Engineer: The surface to cover is a patch of strands and loops on a DUF551 domain-containing protein from Blautia, and the design is a 78-residue minibinder.

Target: MRLIDADAFKEQVAGIAIKENLPADKCNALCELIEMQPTAGSWHKVADGDLPKGPYRSKRKFYCKERDHGYRILLYDDKGFYYYSCSLDIGIDNEQISAWMELPEYEEEKNG

Starting binder: GFSFSEENLPIVKKLLSEMKYLMDYLPKDDKKIAKRTIEMIENGDDKEEIIKYAKKNIKESERKTDSFIALVEKILSQ

Backbone model:
């Protein structure tokens, strides 16, 4: 999946429309199509049965809103949400997580 | 009874904090057992009695209750 900045894309469409002398109604139709696209990175609600799906890897991290607490980064496997502490995988009931978003992986740039 | 060495106090404190955190997520009956288990640990009661009490009285095998038992075993191994 690739993410785009919808506001920046609409600005580029407008710029091309001016440069190529495109009619305003066609430019507006393109911008409306962009607005119709769903927003990426929305919360997944656990109450809806929307849980992370495999493959399960320790590098996959999830930004979670806990029902009774604040926010936490958790892992997920076939047993549910968990975190690593004191050399243990410590499980949290899925019902204690209101919503989650999967965090992207980041790789450091090589410095020469 | 038993006591923890001063060298191990930092890891013991962290383990206790994890146990207390996890206890907040347990159902009322299991929370009562977890609270008593933590009290037995803090009092320095007999290690075998502590493990026996926790394992006997926390009957449902769920990830959170298994995690609590693992924390008990870990702290008593310090």
């Amino acid at each position: 999946m690739r993410l785009i900045d919808a506001d920046a894309f609409k600005e580029q469409v407008a710029g091309i429309a001016i440069k190529e002398n495109l009619p305003a109604d066609k430019c507006n139709a393109l911008c409306e199509l962009i607005e119709m696209q769903p927003t990426a990175g929305s919360w997944h609600k656990v109450a809806d049965g929307d849980l992370p799906k495999g493959p399960y890897r320790s590098k996959r991290k999830f930004y979670c809103k806990e029902r009774d607490h604040g926010y936490r980064i958790l892992l997920y496997d076939d047993k549910g949400f968990y975190y690593y502490s004191c050399s243990l995988d410590i499980g949290i009931d899925n019902e204690q997580i209101s919503a989650w978003m999967e965090l992207p992986e980041y790789e450091e740039e090589k410095n020469g | 009874g038993f006591s923890f060495s001063e060298e191990n106090l930092p890891i013991v404190k962290k383990l206790l904090s994890e146990m207390k955190y996890l206890m907040d997520y347990l159902p009322k009956d299991d929370k009562k057992i977890a609270k008593r288990t933590i009290e037995m640990i803090e009092n320095g009661d007999d290690k075998e009695e502590i493990i026996k009490y926790a394992k006997k009285n926390i009957k449902e095998s769920e990830r959170k209750t298994d995690s609590f038992i693992a924390l008990v075993e870990k702290i008593l191994s310090q």

How do they meet?

Analyst: These structures and outcomes are all predictions, with no measured affinities behind them. The binder's first helix runs past the target's C86, S85 and Y83 toward E66, H69 and R72. Its fourth helix covers the target's L88, I90 and G91 and reaches the acidic D77 and D93. Each candidate is compared with the template, the best design so far.

Engineer: Would R to D at position 63, with L to F at position 71, tighten or loosen the grip on the target?

Analyst: Loosen it greatly, by prediction. Binder R63 forms a salt bridge with target D77, and binder L71 rests on target L88 and I90. Aspartate might repel D77 and phenylalanine might crowd its neighbors, but the candidate has no reliable placement, and the changes cannot be separated.

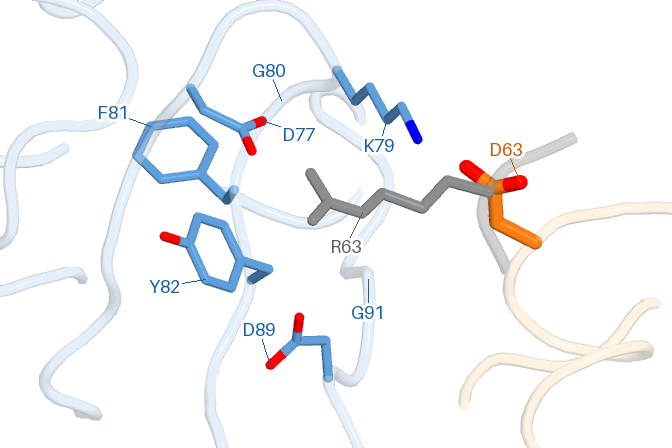
R to D at position 63 near target D77, K79 and Y82, with the old side chain gray, the new one orange and target residues blue. Each close-up shows one of several predicted models, with close polar atoms joined by dashes; the description keeps to bonds found in a majority of the models.

Engineer: Judge L to R at position 15 with E to L at position 18: does binding drop?

Analyst: Yes, predicted binding drops sharply. In the binder's first helix, L15 touches target C86, and E18 hydrogen-bonds to target Y83 and S85. Leucine cannot make those bonds, and arginine puts charge at a nonpolar contact. Either could matter; the new arrangement is uncertain.

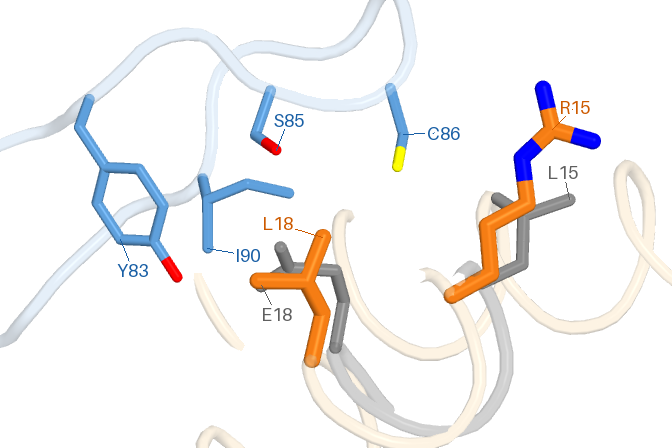
L to R at position 15 and E to L at position 18, near target Y83, S85, C86 and I90.

Engineer: Assess Y to H at position 25 with L to F at position 71: is affinity likely gained or lost?

Analyst: A large loss is predicted. Binder Y25 hydrogen-bonds to target E66 and H69, which the shorter histidine may not reach. But no dependable complex emerges, and phenylalanine at 71 appears in both this setback and the first, so histidine cannot be singled out.

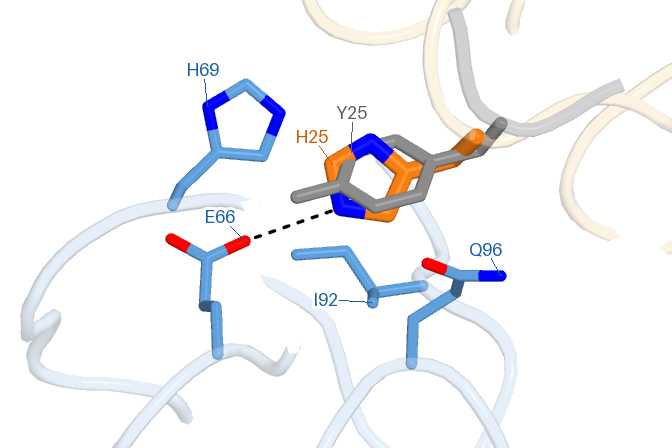
Y to H at position 25, near target E66, H69 and Q96.

Engineer: Would K to V at position 74 tighten or loosen the grip?

Analyst: Loosen it, in the prediction. Binder K74, on the fourth helix, only grazes target C86, S87 and L88, and the candidate's position is unresolved. Such light contact explains little, though valine's poor fit to helices could contribute.

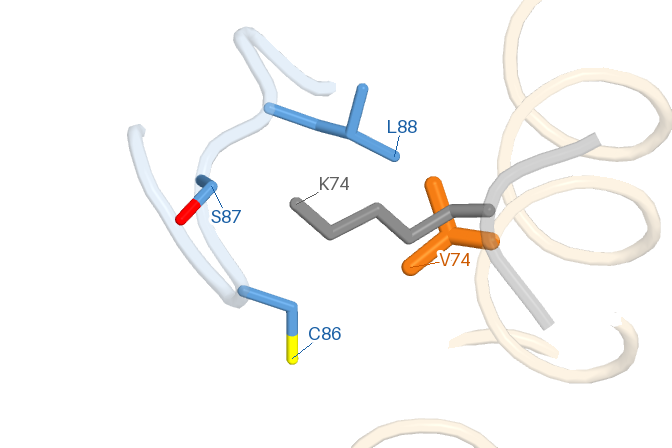
K to V at position 74, near target C86, S87 and L88.

Engineer: Judge K to L at position 14: does binding drop?

Analyst: Yes, it is predicted to drop. Binder K14 lies against target C86. Leucine might seem a natural partner for cysteine, yet it yields no trustworthy arrangement. Lysine's flexible stem and water-friendly tip may suit this spot better.

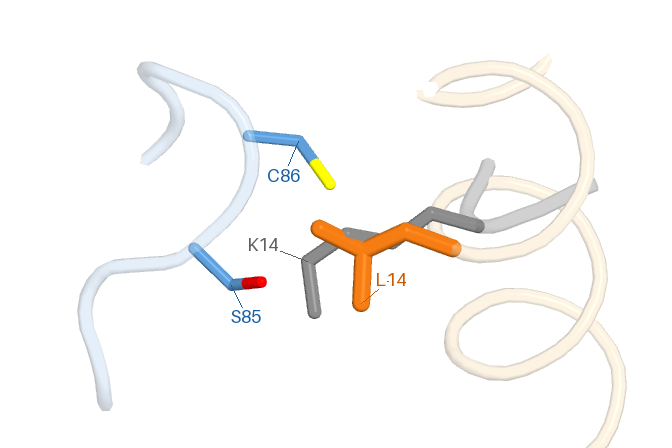
K to L at position 14, near target S85 and C86.

Engineer: Assess K to Y at position 14: gain or loss?

Analyst: A heavy predicted loss, again without a clear placement. A rigid ring beside target C86 fares worse than leucine, and both remove the charge, which suggests that binder position 14 favors something flexible and charged.

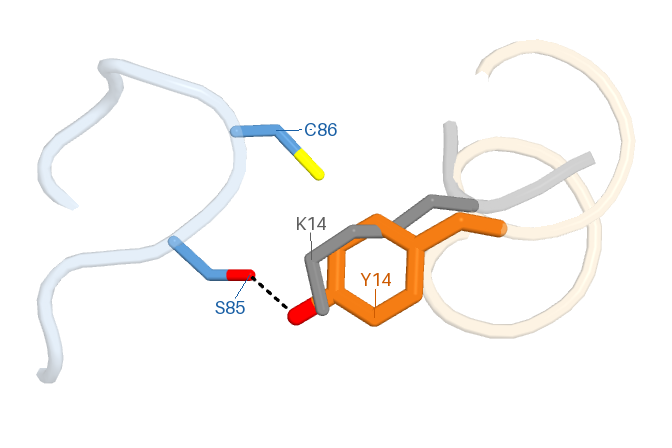
K to Y at position 14, near target S85 and C86.

Engineer: Would R to Y at position 63, with K to Q at position 74, tighten or loosen the grip?

Analyst: The modelled grip loosens. Tyrosine cannot keep binder R63's salt bridge to target D77, and glutamine removes another positive charge near target L88. The new contacts are too uncertain to show which matters.

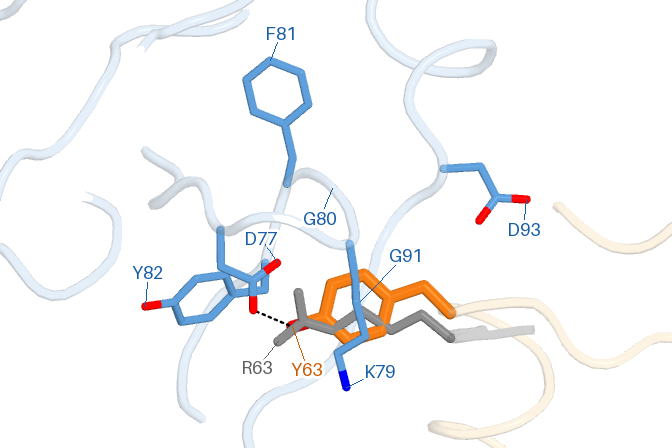
R to Y at position 63, near target D77, K79 and Y82.

Engineer: Judge L to M at position 71: does binding drop?

Analyst: Yes, computed binding drops. Methionine still meets target L88 and I90, and binder E18 even gains a salt bridge to target R72, but binder L22 loses contact with I90. I infer that leucine's compact, branched shape fits this hydrophobic cluster better.

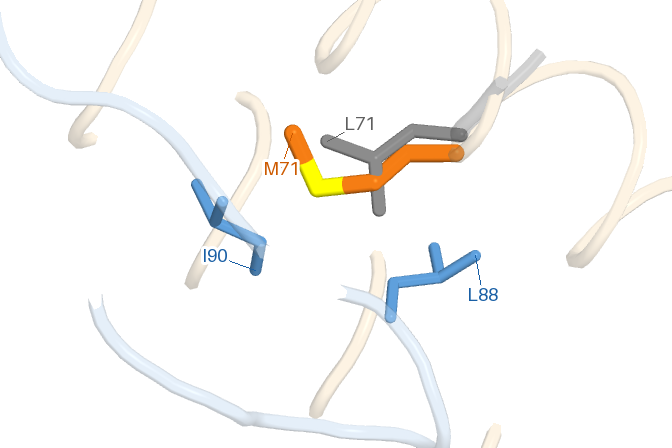
L to M at position 71, near target L88 and I90.

Engineer: Assess K in that spot, L to K at position 71: gain or loss?

Analyst: A large loss is expected, and no convincing complex forms in the model. Lysine brings charge where leucine covers target L88 and I90. Burying an unpaired charge is costly, which may be why it fares worse than methionine.

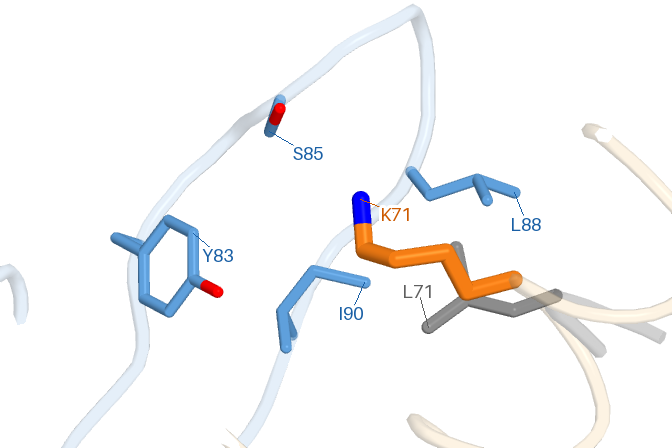
L to K at position 71, near target Y83, L88 and I90.

Engineer: Would R to H at position 63 tighten or loosen the grip?

Analyst: Loosen it, as modelled. Histidine hydrogen-bonds to the backbone of target K79 and touches K79, G80 and G91, but gives up arginine's salt bridge to D77 and its contact with Y82. The new contacts apparently do not repay that lost reach and charge.

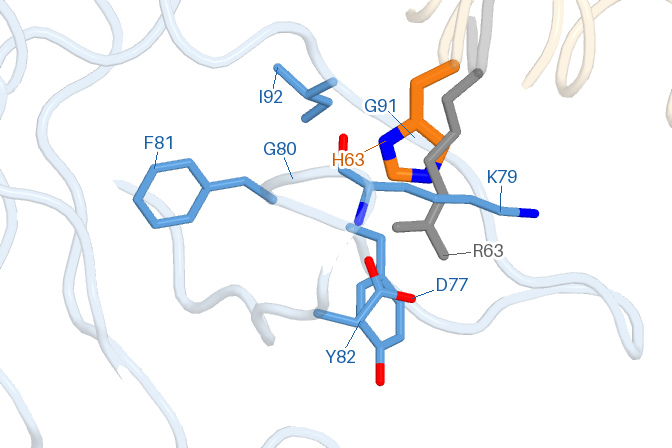
R to H at position 63, near target D77, K79, G80 and Y82.

Engineer: Judge E to Q at position 18: does binding drop?

Analyst: Yes, the prediction has it dropping. Glutamine keeps the hydrogen bond to target Y83 and the contact with I90, but touches S85 without bonding to it. Since the shapes are so alike, glutamate's carboxylate seems to matter, accepting bonds from both hydroxyls.

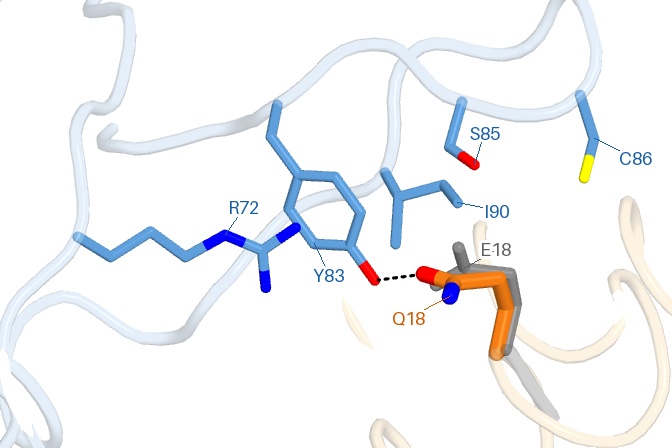
E to Q at position 18, near target Y83, S85 and I90.

Engineer: Assess R to P at position 63 with L to Y at position 71: gain or loss?

Analyst: A steep predicted loss, with no credible placement. Proline cannot reach target D77 and constrains the backbone at the start of the binder's fourth helix, while tyrosine brings bulk and a hydroxyl to target L88 and I90. Either could be responsible.

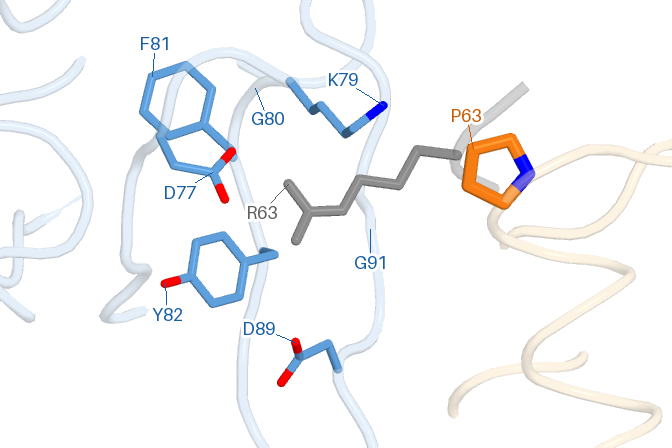
R to P at position 63, near target D77, K79 and Y82.

Engineer: Would E to Y at position 18 tighten or loosen the grip?

Analyst: It is expected to loosen it. The new contacts are unresolved, but a large ring is probably a poor substitute for a carboxylate bridging target Y83 and S85, consistent with the glutamine result.

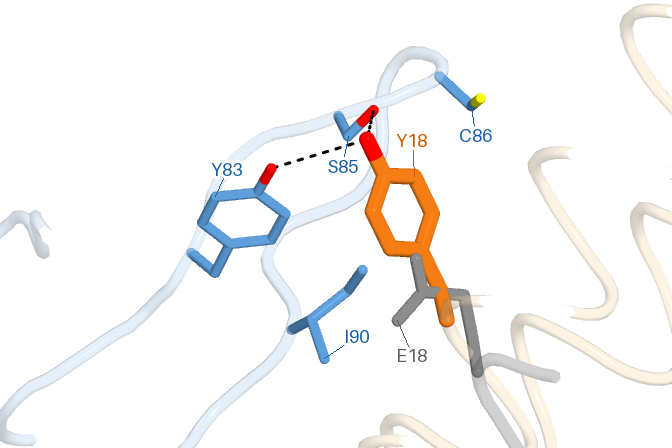
E to Y at position 18, near target Y83, S85 and I90.

Engineer: Judge Y to L at position 25 with R to Q at position 63: does binding drop?

Analyst: No, predicted binding holds about steady, and the template stays. Binder L25 touches target H69 but loses tyrosine's hydrogen bonds. Binder Q63 loses the D77 salt bridge, stays against target K79 and G91, and bonds through its own backbone to D93. Neither original side chain is indispensable, then, though one change may offset the other.

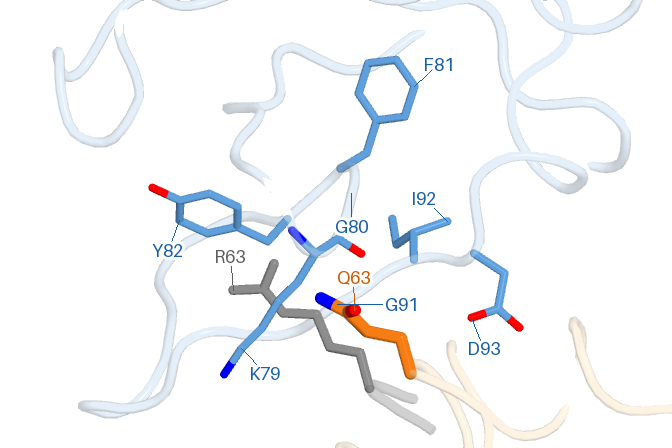
R to Q at position 63, near target K79, G91 and D93.

Engineer: Assess Y to R at position 25 with E to S at position 62: gain or loss?

Analyst: A large predicted gain, so this becomes the template. Binder R25 trades tyrosine's hydrogen bonds for a salt bridge to target E66 and still touches H69. In the loop before the fourth helix, binder E62 sits close to target D93, acid against acid; serine removes that like charge and merely brushes D93. Binder Y21 loses its hydrogen bond to target R72. Better charge matching is a plausible cause, but neither change alone can take the credit.

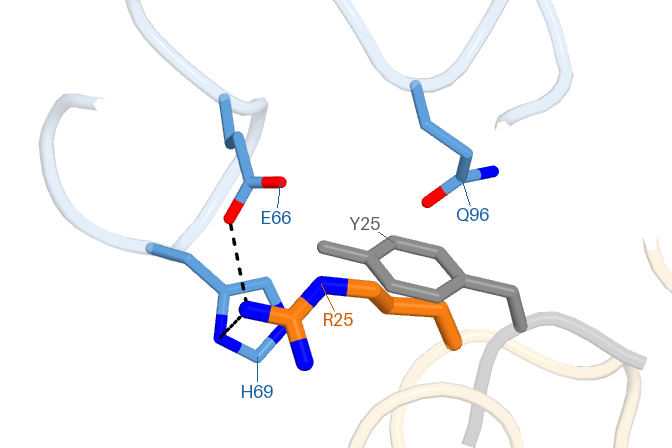
Y to R at position 25, near target E66, H69 and Q96.

Engineer: Would K to Q at position 64 tighten or loosen the new template's grip?

Analyst: Tighten it, by prediction, and this change is carried forward too. Binder K64's salt bridge to target D93 goes, but Q64 nestles against G91 and D93, bonding to D93's backbone and also to D93 through its own backbone. Binder Y21 regains its bond to target R72, and binder R25 now touches and hydrogen-bonds to target Q96. A closer fit seems to outweigh the lost charge pair.

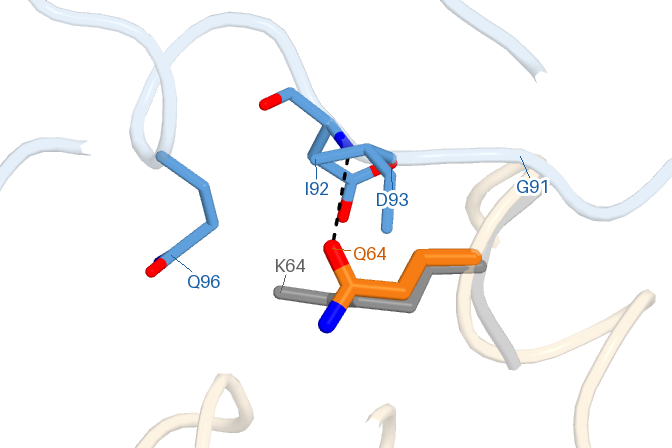
K to Q at position 64, near target G91, D93 and Q96.

Engineer: Judge L to I at position 15: does binding drop?

Analyst: No, it holds roughly level in the prediction, and the template keeps leucine. Isoleucine touches target C86 as leucine does, and binder L71 also reaches C86, to no clear benefit. A similarly sized hydrophobic residue appears to serve equally well.

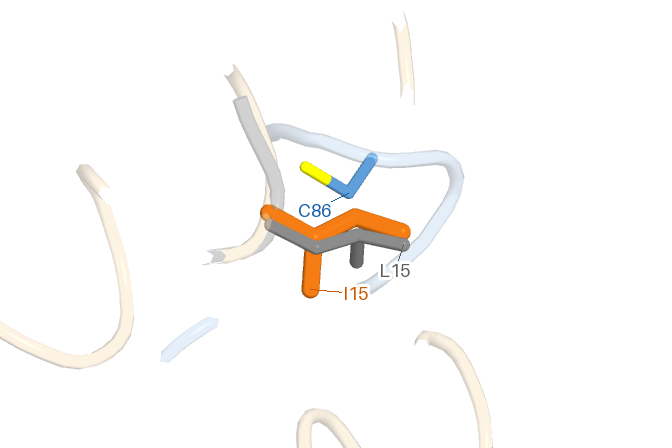
L to I at position 15, near target C86.

Engineer: Assess E to G at position 18 with Y to H at position 21: gain or loss?

Analyst: A severe predicted loss. Binder G18 scarcely reaches target Y83, and the bonds to Y83 and S85 vanish. Binder Y21 hydrogen-bonds to target E66 and R72 and lies against R72, Y83 and I92; histidine retains only contact with R72. Binder S67 gains a bond to target D89's backbone, while binder Q64 leaves G91. Both changes strip central contacts, so their shares are unknown.

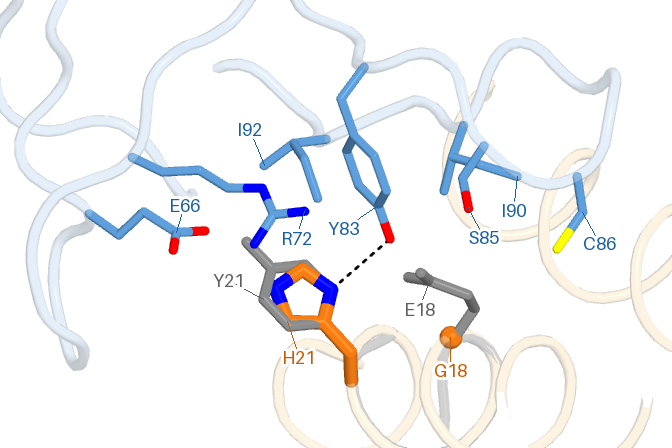
E to G at position 18 and Y to H at position 21, near target E66, R72, Y83 and S85.

Engineer: Would D to E at position 24 tighten or loosen the grip?

Analyst: Neither, according to the prediction, so the template stays. Either acid at this binder position only skims target H69, and the extra length finds no new partner.

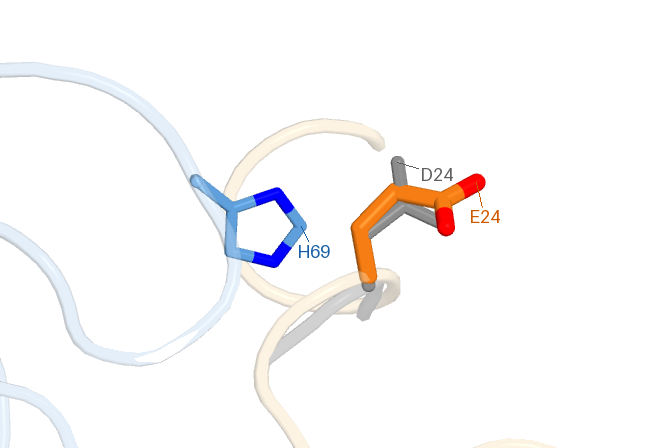
D to E at position 24, near target H69.

Engineer: Which design comes out best overall?

Analyst: The one carrying Y to R at position 25, E to S at position 62 and K to Q at position 64. It is predicted to bind far better than the start, with a confidently modelled interface in which binder S62 hydrogen-bonds to target D93.

Final binder: GFSFSEENLPIVKKLLSEMKYLMDRLPKDDKKIAKRTIEMIENGDDKEEIIKYAKKNIKESSRQTDSFIALVEKILSQ

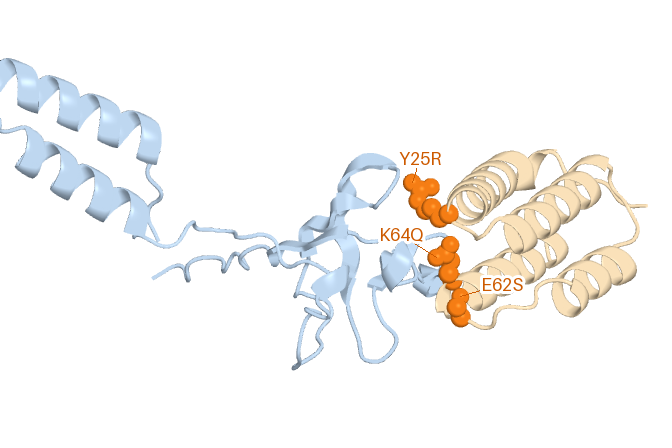
The final complex, with the target pale blue, the binder pale orange and the side chains that differ from the start as orange spheres.

Engineer: What does this target want from a binder?

Analyst: The predictions favor a compact hydrophobic center surrounded by well-matched polar groups. In the center, binder L22, S67, A70 and L71 cover target L88 and I90, with leucine preferred at 71. Beside target C86, they favor leucine or isoleucine at binder position 15 and lysines at 14 and 74. Binder E18 supplies a carboxylate for target Y83 and S85, and binder Y21 a ring and hydroxyl for the region around target R72, though its role is never isolated.

Toward the target's acids, they favor binder R25 facing E66 together with a small, neutral S62 beside D93, and Q64 bonding to D93's backbone. Binder R63 suits target D77, although glutamine is tolerated alongside leucine at 25. They disfavor charge at binder position 71 and probably rings there too, leucine or tyrosine at 14, losing the carboxylate at 18, and probably an acid facing target D77 or D93.